# Recognition of a transaldolase surface by a helical minibinder

A lone histidine, set on a loop beside a patch of aliphatic side chains, distinguished the site studied here on a transaldolase from Oceanospirillaceae. Lysines and aspartates surrounded the patch, and the partner was a minibinder of 71 residues. Every structure and binding outcome described here was predicted by computation rather than measured.

Target sequence: MEWLLDSADVKDWKRVSPTGLFSAVTTNPLLIQRAGLHCSIDIYKALLDQAMDLGFNHLQLQVFGDDWEAMAEKILSISDNTLVKIPANEKGFALATQLAVPERTTITGVYSVHLGAAAERLGAAYAAPYYARLAESNRDVEVILAGLRAACQNTKILVASLRSIDQFEHLVTLGHRCFTIPGALLNDLLSDEMTEAAIAQFEEAAKS

Starting binder sequence: RRPRSLPPQAILLMIEARVVVEEEGDEARAEAILQQAREVADQVDPDEEAYGDLQAELQELRDHMDEYFGR

In silico complex, binder last:
């Protein structure tokens, strides 16, 4: 079971780092914008420094701008602990091939089985499908995920775009074991009202 | 461990100030951290693109703090 944190908000990072449940952090340009930050290499360096100070194993950073190749090289040069996130299109696949560091590559924006098969063919460390976005589309998310499970034998299916714990549990039941979890789900993920009720009974019993 | 250059150092301080504002509401501590970030950013060569970017980020943080504390 592997949990990554899908957030560029350092408050989320500081909250979860003491739990030891999250091995790494994923970001994207939208998450960075939502955190009140702007995409730049200096922002990426600062975020990496914070991730390492908090004990995460790696930080995933997405290429942006007019020159994805130059950006990917800069991301990878920040530290041995960065992974580069590359969009799942022809330009992105060519870039991943040129970089030749598949163990430090996440193919992101995977909405189809054939894009996941491409990520597996390239040996990428992760391929990231967006579950809730697929479920809201005219595509059959369950068929696509079944195809991804069949295609991705070595590439980890890093399930993104979760909106509820019910979706997380559904995907666990189907055999998914690698997730990048949004900050908005942390309260629901890390608690259960029945557990809290039992703790209260245990604490009352211990007083006597 | 990578040596930190001045622009990332200033940015990290600005991130910490934002956390202090939003999690602790500690205006005095946030102001002290913002001043530290300004001191680091002011050491960057004004002719570098990073200087202007840092000044814009400092202003955005200033505006966020003013809005948060009702100024």
């Amino acid at each position: 079971m592997e949990w990554l944190l899908d957030s560029a908000d350092v408050k989320d990072w500081k909250r979860v780092s003491p739990t030891g449940l999250f091995s790494a952090v994923t970001t994207n340009p939208l998450l960075i914008q939502r955190a009140g930050l702007h995409c730049s290499i200096d922002i990426y360096k600062a975020l990496l420094d914070q991730a390492m100070d908090l004990g995460f194993n790696h930080l995933q950073l997405q290429v942006f701008g007019d020159d994805w190749e130059a950006m990917a090289e800069k991301i990878l040069s920040i530290s041995d602990n960065t992974l580069v996130k590359i969009p799942a299109n022809e330009k992105g696949f060519a870039l991943a091939t040129q970089l030749a560091v598949p163990e430090r590559t996440t193919i992101t924006g995977v909405y189809s089985v054939h894009l996941g098969a491409a990520a597996e063919r390239l040996g990428a460390a992760y391929a990231a499908p967006y579950y809730a976005r697929l479920a809201e589309s005219n595509r059959d998310v369950e068929v696509i995920l079944a195809g991804l499970r069949a295609a991705c034998q070595n590439t980890k299916i890093l399930v993104a775009s979760l909106r509820s714990i019910d979706q997380f549990e559904h995907l666990v039941t189907l055999g998914h074991r690698c997730f990048t979890i949004p900050g908005a789900l942390l309260n629901d993920l890390l608690s259960d009202e029945m557990t809290e009720a039992a703790i209260a009974q245990f604490e009352e019993a211990a007083k006597s | 461990r990578r040596p930190r250059s001045l622009p990332p150092q200033a940015i990290l301080l600005m991130i910490e100030a934002r956390v202090v504002v939003e999690e602790e509401g500690d205006e005095a501590r946030a102001e002290a951290i913002l001043q530290q970030a300004r001191e680091v950013a002011d050491q960057v060569d004004p002719d570098e693109e990073a200087y202007g970017d840092l000044q814009a980020e400092l202003q955005e943080l200033r505006d966020h703090m003013d809005e948060y504390f009702g100024r």

In the starting model, the binder's first helix laid P7, P8, I11, L12, I15 and V19 along the target, while its glutamates met the target's K11 and K14. The binder's N-terminal loop reached toward the target's K45, D49 and D53, and its third helix approached the histidine, H38. In each trial, a script made one substitution in the template, meaning the best design up to that point.

## Trial 1: E22Y

Tyrosine replaced E22, a first-helix residue that lay against the target's K11 and formed a salt bridge with it. Predicted affinity fell sharply, and the template was kept. The variant could not be placed reliably on the target, so its contacts were unknown. Loss of the charge pair was a plausible cause, although the bulk of the ring may also have mattered.

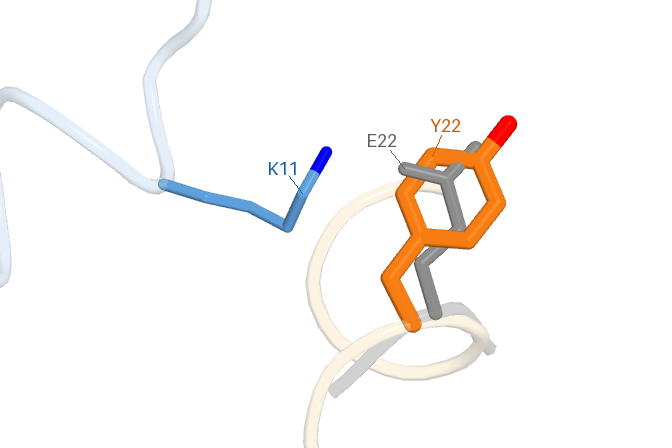
E22Y beside target K11, with the variant laid onto the earlier design's pose, the old side chain in gray, the new one in orange and the target residue in blue. Dashes in these pictures mark polar contacts in a single prediction; the text counts only contacts that most of the models share.

## Trial 2: R2D

In the binder's N-terminal loop, R2 rested on the target's K45 and hydrogen-bonded to the backbone of its I78. Changing it to aspartate left computed binding about level, and the substitution was not retained. D2 found no lasting partner, and the binder's R4 also lost its packing on target D49 and its salt bridges with D49 and D53. These interactions apparently contributed little, as is common for exposed polar contacts on a flexible tail.

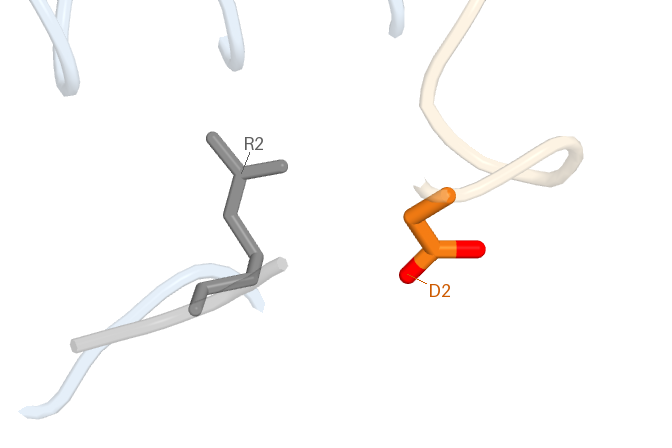
R2D, with the old binder laid onto the new pose and no target residue near enough to be drawn.

## Trial 3: I15M

I15, which met the target's V10 from the middle of the first helix, became methionine. The substitution was predicted to destabilize the complex and was set aside. No dependable binding geometry emerged. Since both residues are hydrophobic, the result suggested that shape mattered here, with branched isoleucine fitting better than a longer, more flexible chain.

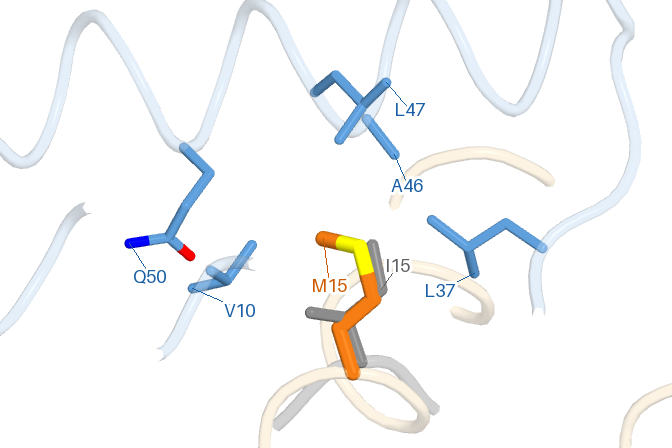
I15M among target residues V10, L37, A46, L47 and Q50.

## Trial 4: E60L

On the binder's third helix, E60 leaned against the target's H38. With leucine in its place, computed binding went down, and the template stood. The variant's position on the target was too uncertain for contacts to be assigned. A carboxylate can accept a hydrogen bond from histidine whereas leucine cannot, so this position may have favored a polar partner for the ring.

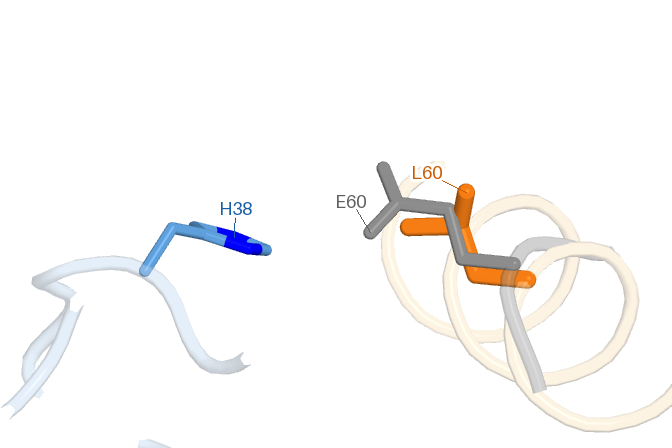
E60L next to the target's H38.

## Trial 5: E57M

Methionine was introduced at E57, a third-helix residue that only grazed the target's H38. Predicted affinity rose, and the variant became the template. M57 settled against both H38 and I43 of the target. A flexible nonpolar chain probably suited the histidine ring and the neighboring isoleucine better than a carboxylate, which is costly to remove from water.

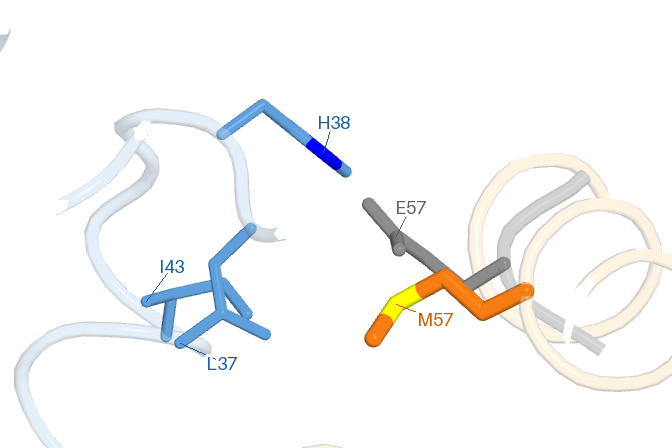
E57M with target residues L37, H38 and I43.

## Trial 6: D53S

The binder's own D53, on the third helix, had no persistent contact with the target and was changed to serine. Predicted affinity scarcely moved, so the template still carried E57M alone. S53 likewise stayed out of contact. Hydrogen bonds appeared elsewhere, from binder R2 to the backbone of target K45 and between binder E60 and target H38, but brought no evident benefit.

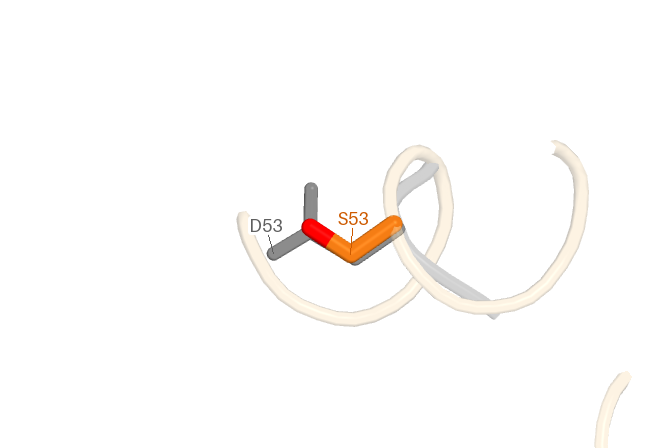
D53S on the binder, with no target residue close enough to be shown.

## Trial 7: E27A

Alanine replaced E27, which sat on the second helix without engaging the target. Computed binding was essentially unchanged, and the template was kept. A27 remained outside the interface, which probably explained the tolerance. The hydrogen bond between binder E60 and target H38 appeared here too, again without a clear effect.

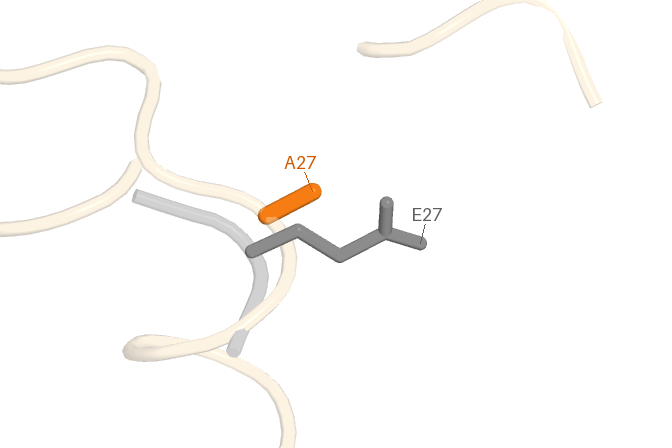
E27A, with no target residue within drawing range.

## Trial 8: E16Y

E16 of the first helix, which formed a salt bridge with the target's K14, was exchanged for tyrosine. This was predicted to destabilize the complex severely, and the glutamate was retained. The variant had no trustworthy placement on the target. As at position 22, a large neutral ring was presumably a poor replacement for an acid facing a lysine, though the effects of charge and size could not be separated.

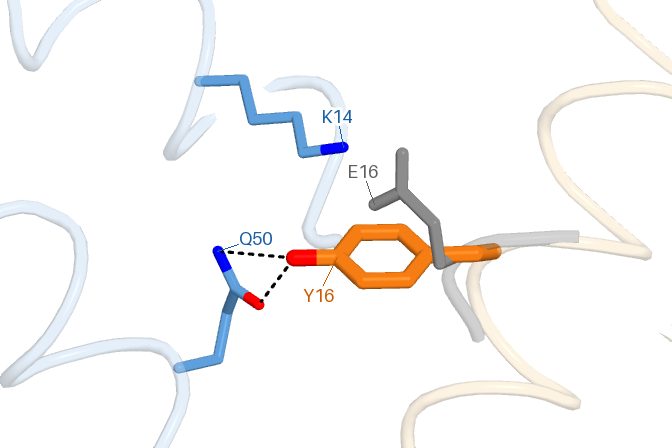
E16Y near target residues K14 and Q50.

## Trial 9: E23F

Toward the end of the first helix, E23 lay against the target's K11 without forming a salt bridge. When it became phenylalanine, predicted affinity fell, and the variant was dropped. F23 still touched K11, so the contacts did not explain the decline. The glutamate may have supplied a longer-range attraction to the lysines on this part of the target.

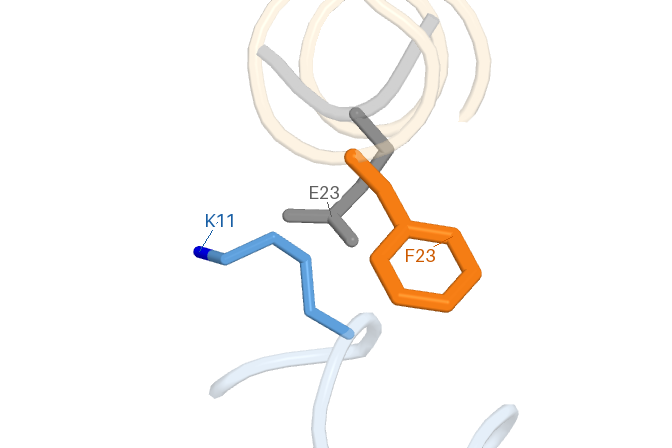
E23F alongside the target's K11.

## Trial 10: E22D

The binder's E22, with its packing and salt bridge to target K11, was shortened to aspartate. Computed binding went down, leaving the template as it was. D22 preserved the salt bridge but no longer lay against the lysine. Taken with E22Y, this suggested that the position needed both a negative charge and the reach of glutamate's extra methylene group.

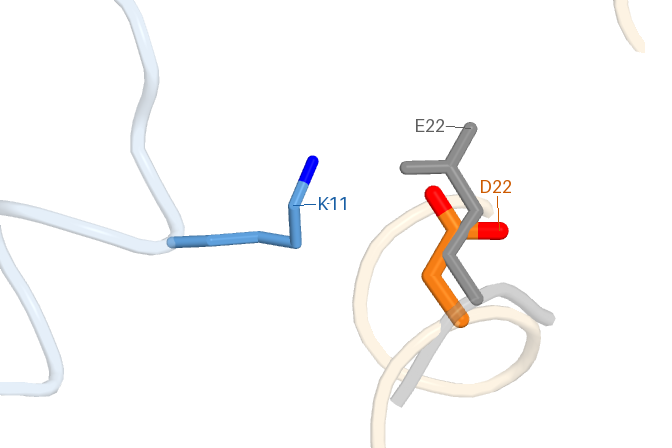
E22D and target residue K11.

## Trial 11: V19E

Glutamate took the place of V19, a first-helix residue in contact with the target's V10 and K11. Predicted affinity fell, and valine was kept. E19 still touched K11 and gained a salt bridge with target K14, but gave up V10. Elsewhere, binder L12 reached target A46, binder E60 hydrogen-bonded to target H38, and binder P8 lost touch with target D42. The new charge pair probably failed to repay the loss of nonpolar contact with V10.

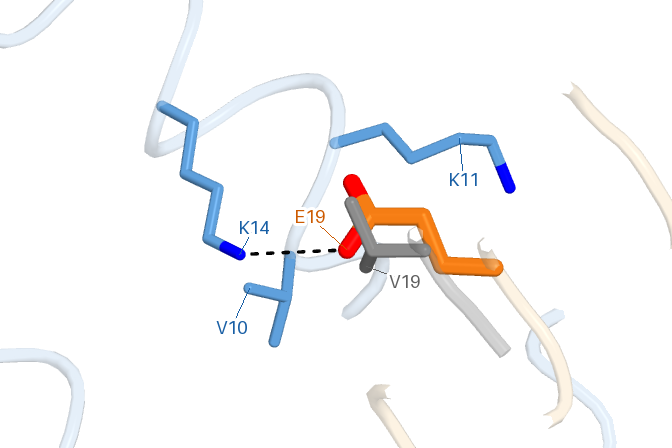
V19E with target residues V10, K11 and K14.

## Trial 12: P8V

Near the start of the first helix, P8 rested on the target's D42, K45 and A46 in the template. Its replacement by valine was predicted to stabilize the complex, and the new template carried P8V together with E57M.

V8 touched the same residues, so its partners alone did not account for the gain. Binder L12 added contact with target A46, and binder E60 hydrogen-bonded to target H38. Meanwhile, binder V19 left target K11, and binder E22 came near the like-charged target D9. Valine may have improved the local fit or let the helix seat itself a little differently.

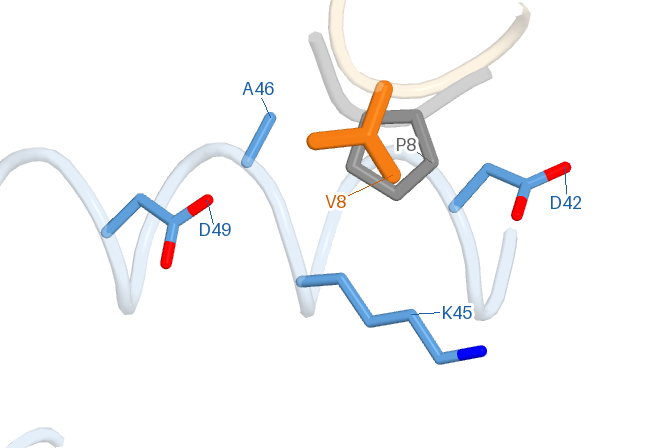
P8V among target residues D42, K45, A46 and D49.

## Trial 13: P46K

P46, in a binder loop with no regular target contact, became lysine. Computed binding held about steady, and the substitution was not carried forward. The lysine found no partner either, suggesting that its charge lay too far from the interface to matter.

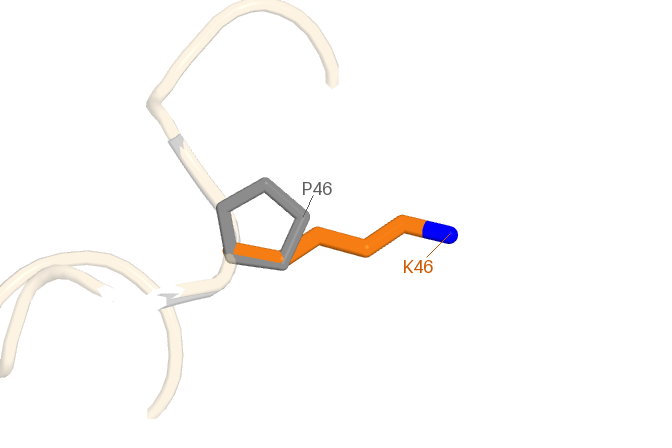
P46K, with no target residue near enough to appear.

## Trial 14: I15G

The side chain of binder I15, which bore on the target's V10, was removed by substitution with glycine. Predicted affinity fell steeply, and the template was unchanged. No reliable bound arrangement was found. Glycine probably left a hollow in the hydrophobic contact and may also have loosened the helix. Together with I15M, this pointed to a need for nonpolar bulk of a particular shape.

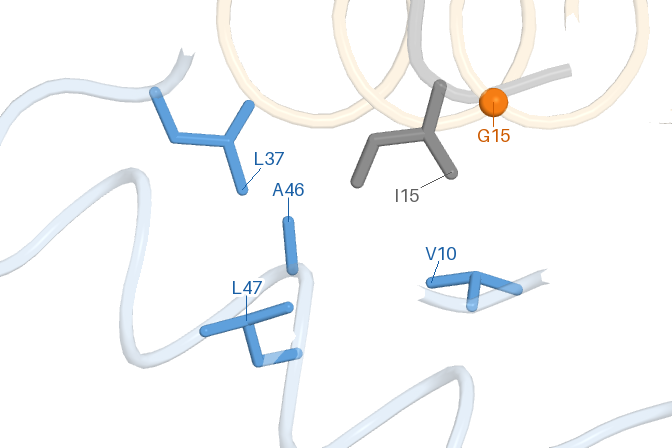
I15G with target residues V10, L37, A46 and L47.

## Trial 15: R4H

Histidine replaced R4 of the N-terminal loop, which in this template only brushed the target's D49. Computed binding went up, and R4H joined P8V and E57M in the template. H4 lay against D49 and hydrogen-bonded to it, while the binder's R1 gained packing and a salt bridge with target D53. The compact ring may have seated the loop more closely, although the shares of H4 and R1 in the gain could not be distinguished.

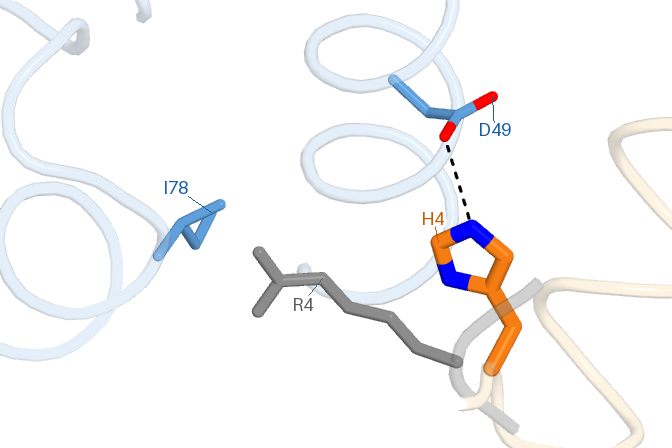
R4H near target residues D49 and I78.

## Trial 16: R29T

On the second helix, R29 made no sustained contact with the target and was changed to threonine. The substitution was predicted neither to stabilize nor to destabilize the complex appreciably, and it was not adopted. T29 also stayed clear of the target. Binder R1 lost its packing against target D53, a contact that therefore seemed dispensable.

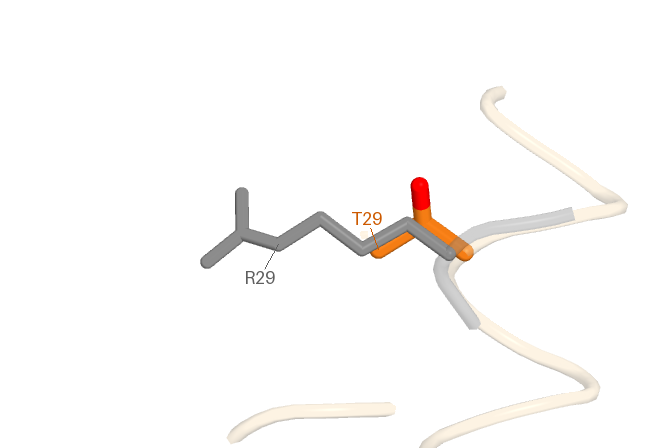
R29T, with no target residue close enough to be included.

## Trial 17: V19E

Glutamate was tried again at binder V19, which now touched the target's V10 and K14. Predicted affinity fell in this setting too, and the template stood. E19 lay against target K11 and K14 and formed a salt bridge with K14, but lost V10. Binder R1 also ceased to rest on target D53. The recurrence strengthened the inference that hydrophobic contact with V10 was worth more here than another charge pair.

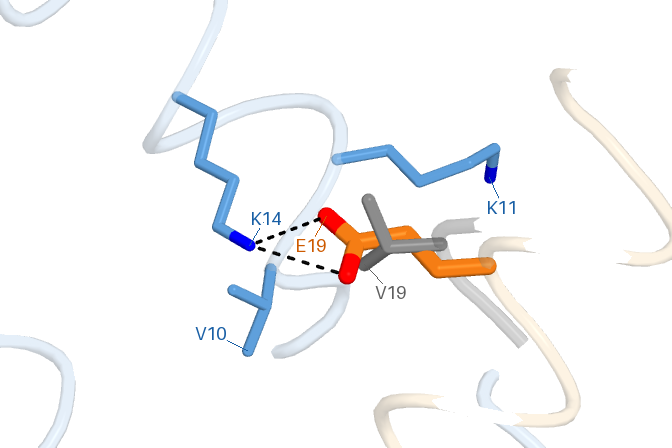
V19E beside the target's V10, K11 and K14.

## Trial 18: L12M

L12 of the first helix, which spanned the target's A46, D49 and Q50, became methionine. Computed binding went down, and leucine was retained. M12 kept A46 and D49 but lost Q50, and binder R1 lost its packing on target D53. Because that R1 contact had seemed dispensable in trial 16, the likelier cause was that an unbranched chain covered this surface less well than leucine's forked end.

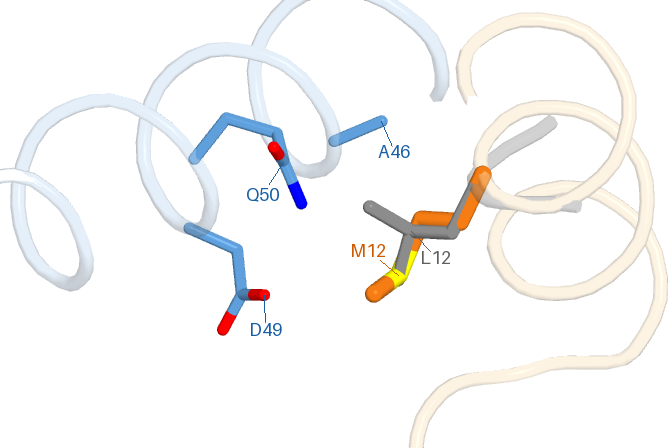
L12M with target residues A46, D49 and Q50.

## The resulting design

The best design overall was the template established in trial 15, which combined R4H, P8V and E57M. Its predicted affinity was far above that of the starting binder, and its interface was modelled with confidence.

Final binder sequence: RRPHSLPVQAILLMIEARVVVEEEGDEARAEAILQQAREVADQVDPDEEAYGDLQAMLQELRDHMDEYFGR

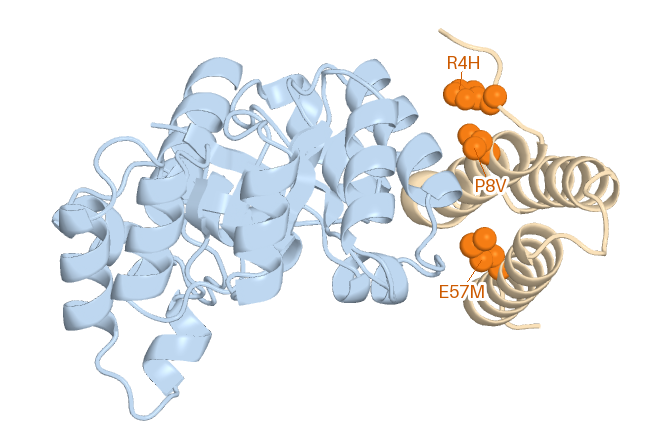
The whole final complex, with the target in pale blue, the binder in pale orange and the side chains that differ from the start as orange spheres.

## What the target favored

The predictions favored a first helix with a stripe of branched aliphatic residues: V8 against the target's D42, K45 and A46, L12 across its A46, D49 and Q50, and I15 and V19 on its V10. Binder P7 and I11 also lay in this stripe but were never varied. Beside it, glutamate was preferred at binder positions 16, 22 and 23, facing the target's K14 and K11.

Around the target's H38, the preferred binder residues were a nonpolar methionine at 57, which also reached target L37 and I43 in the final model, and a hydrogen-bonding glutamate at 60. In the binder's N-terminal loop, histidine at 4 suited the target's D49.

The predictions argued against aromatic replacements for those first-helix glutamates, a shorter acid at binder position 22, methionine at 12 or 15, glycine at 15, glutamate at 19 and leucine at 60. Substitutions at binder positions 2, 27, 29, 46 and 53 made little difference. On the whole, predicted binding was best served by closely fitted nonpolar side chains at the center of the interface, with glutamates kept beside the lysines at its rim.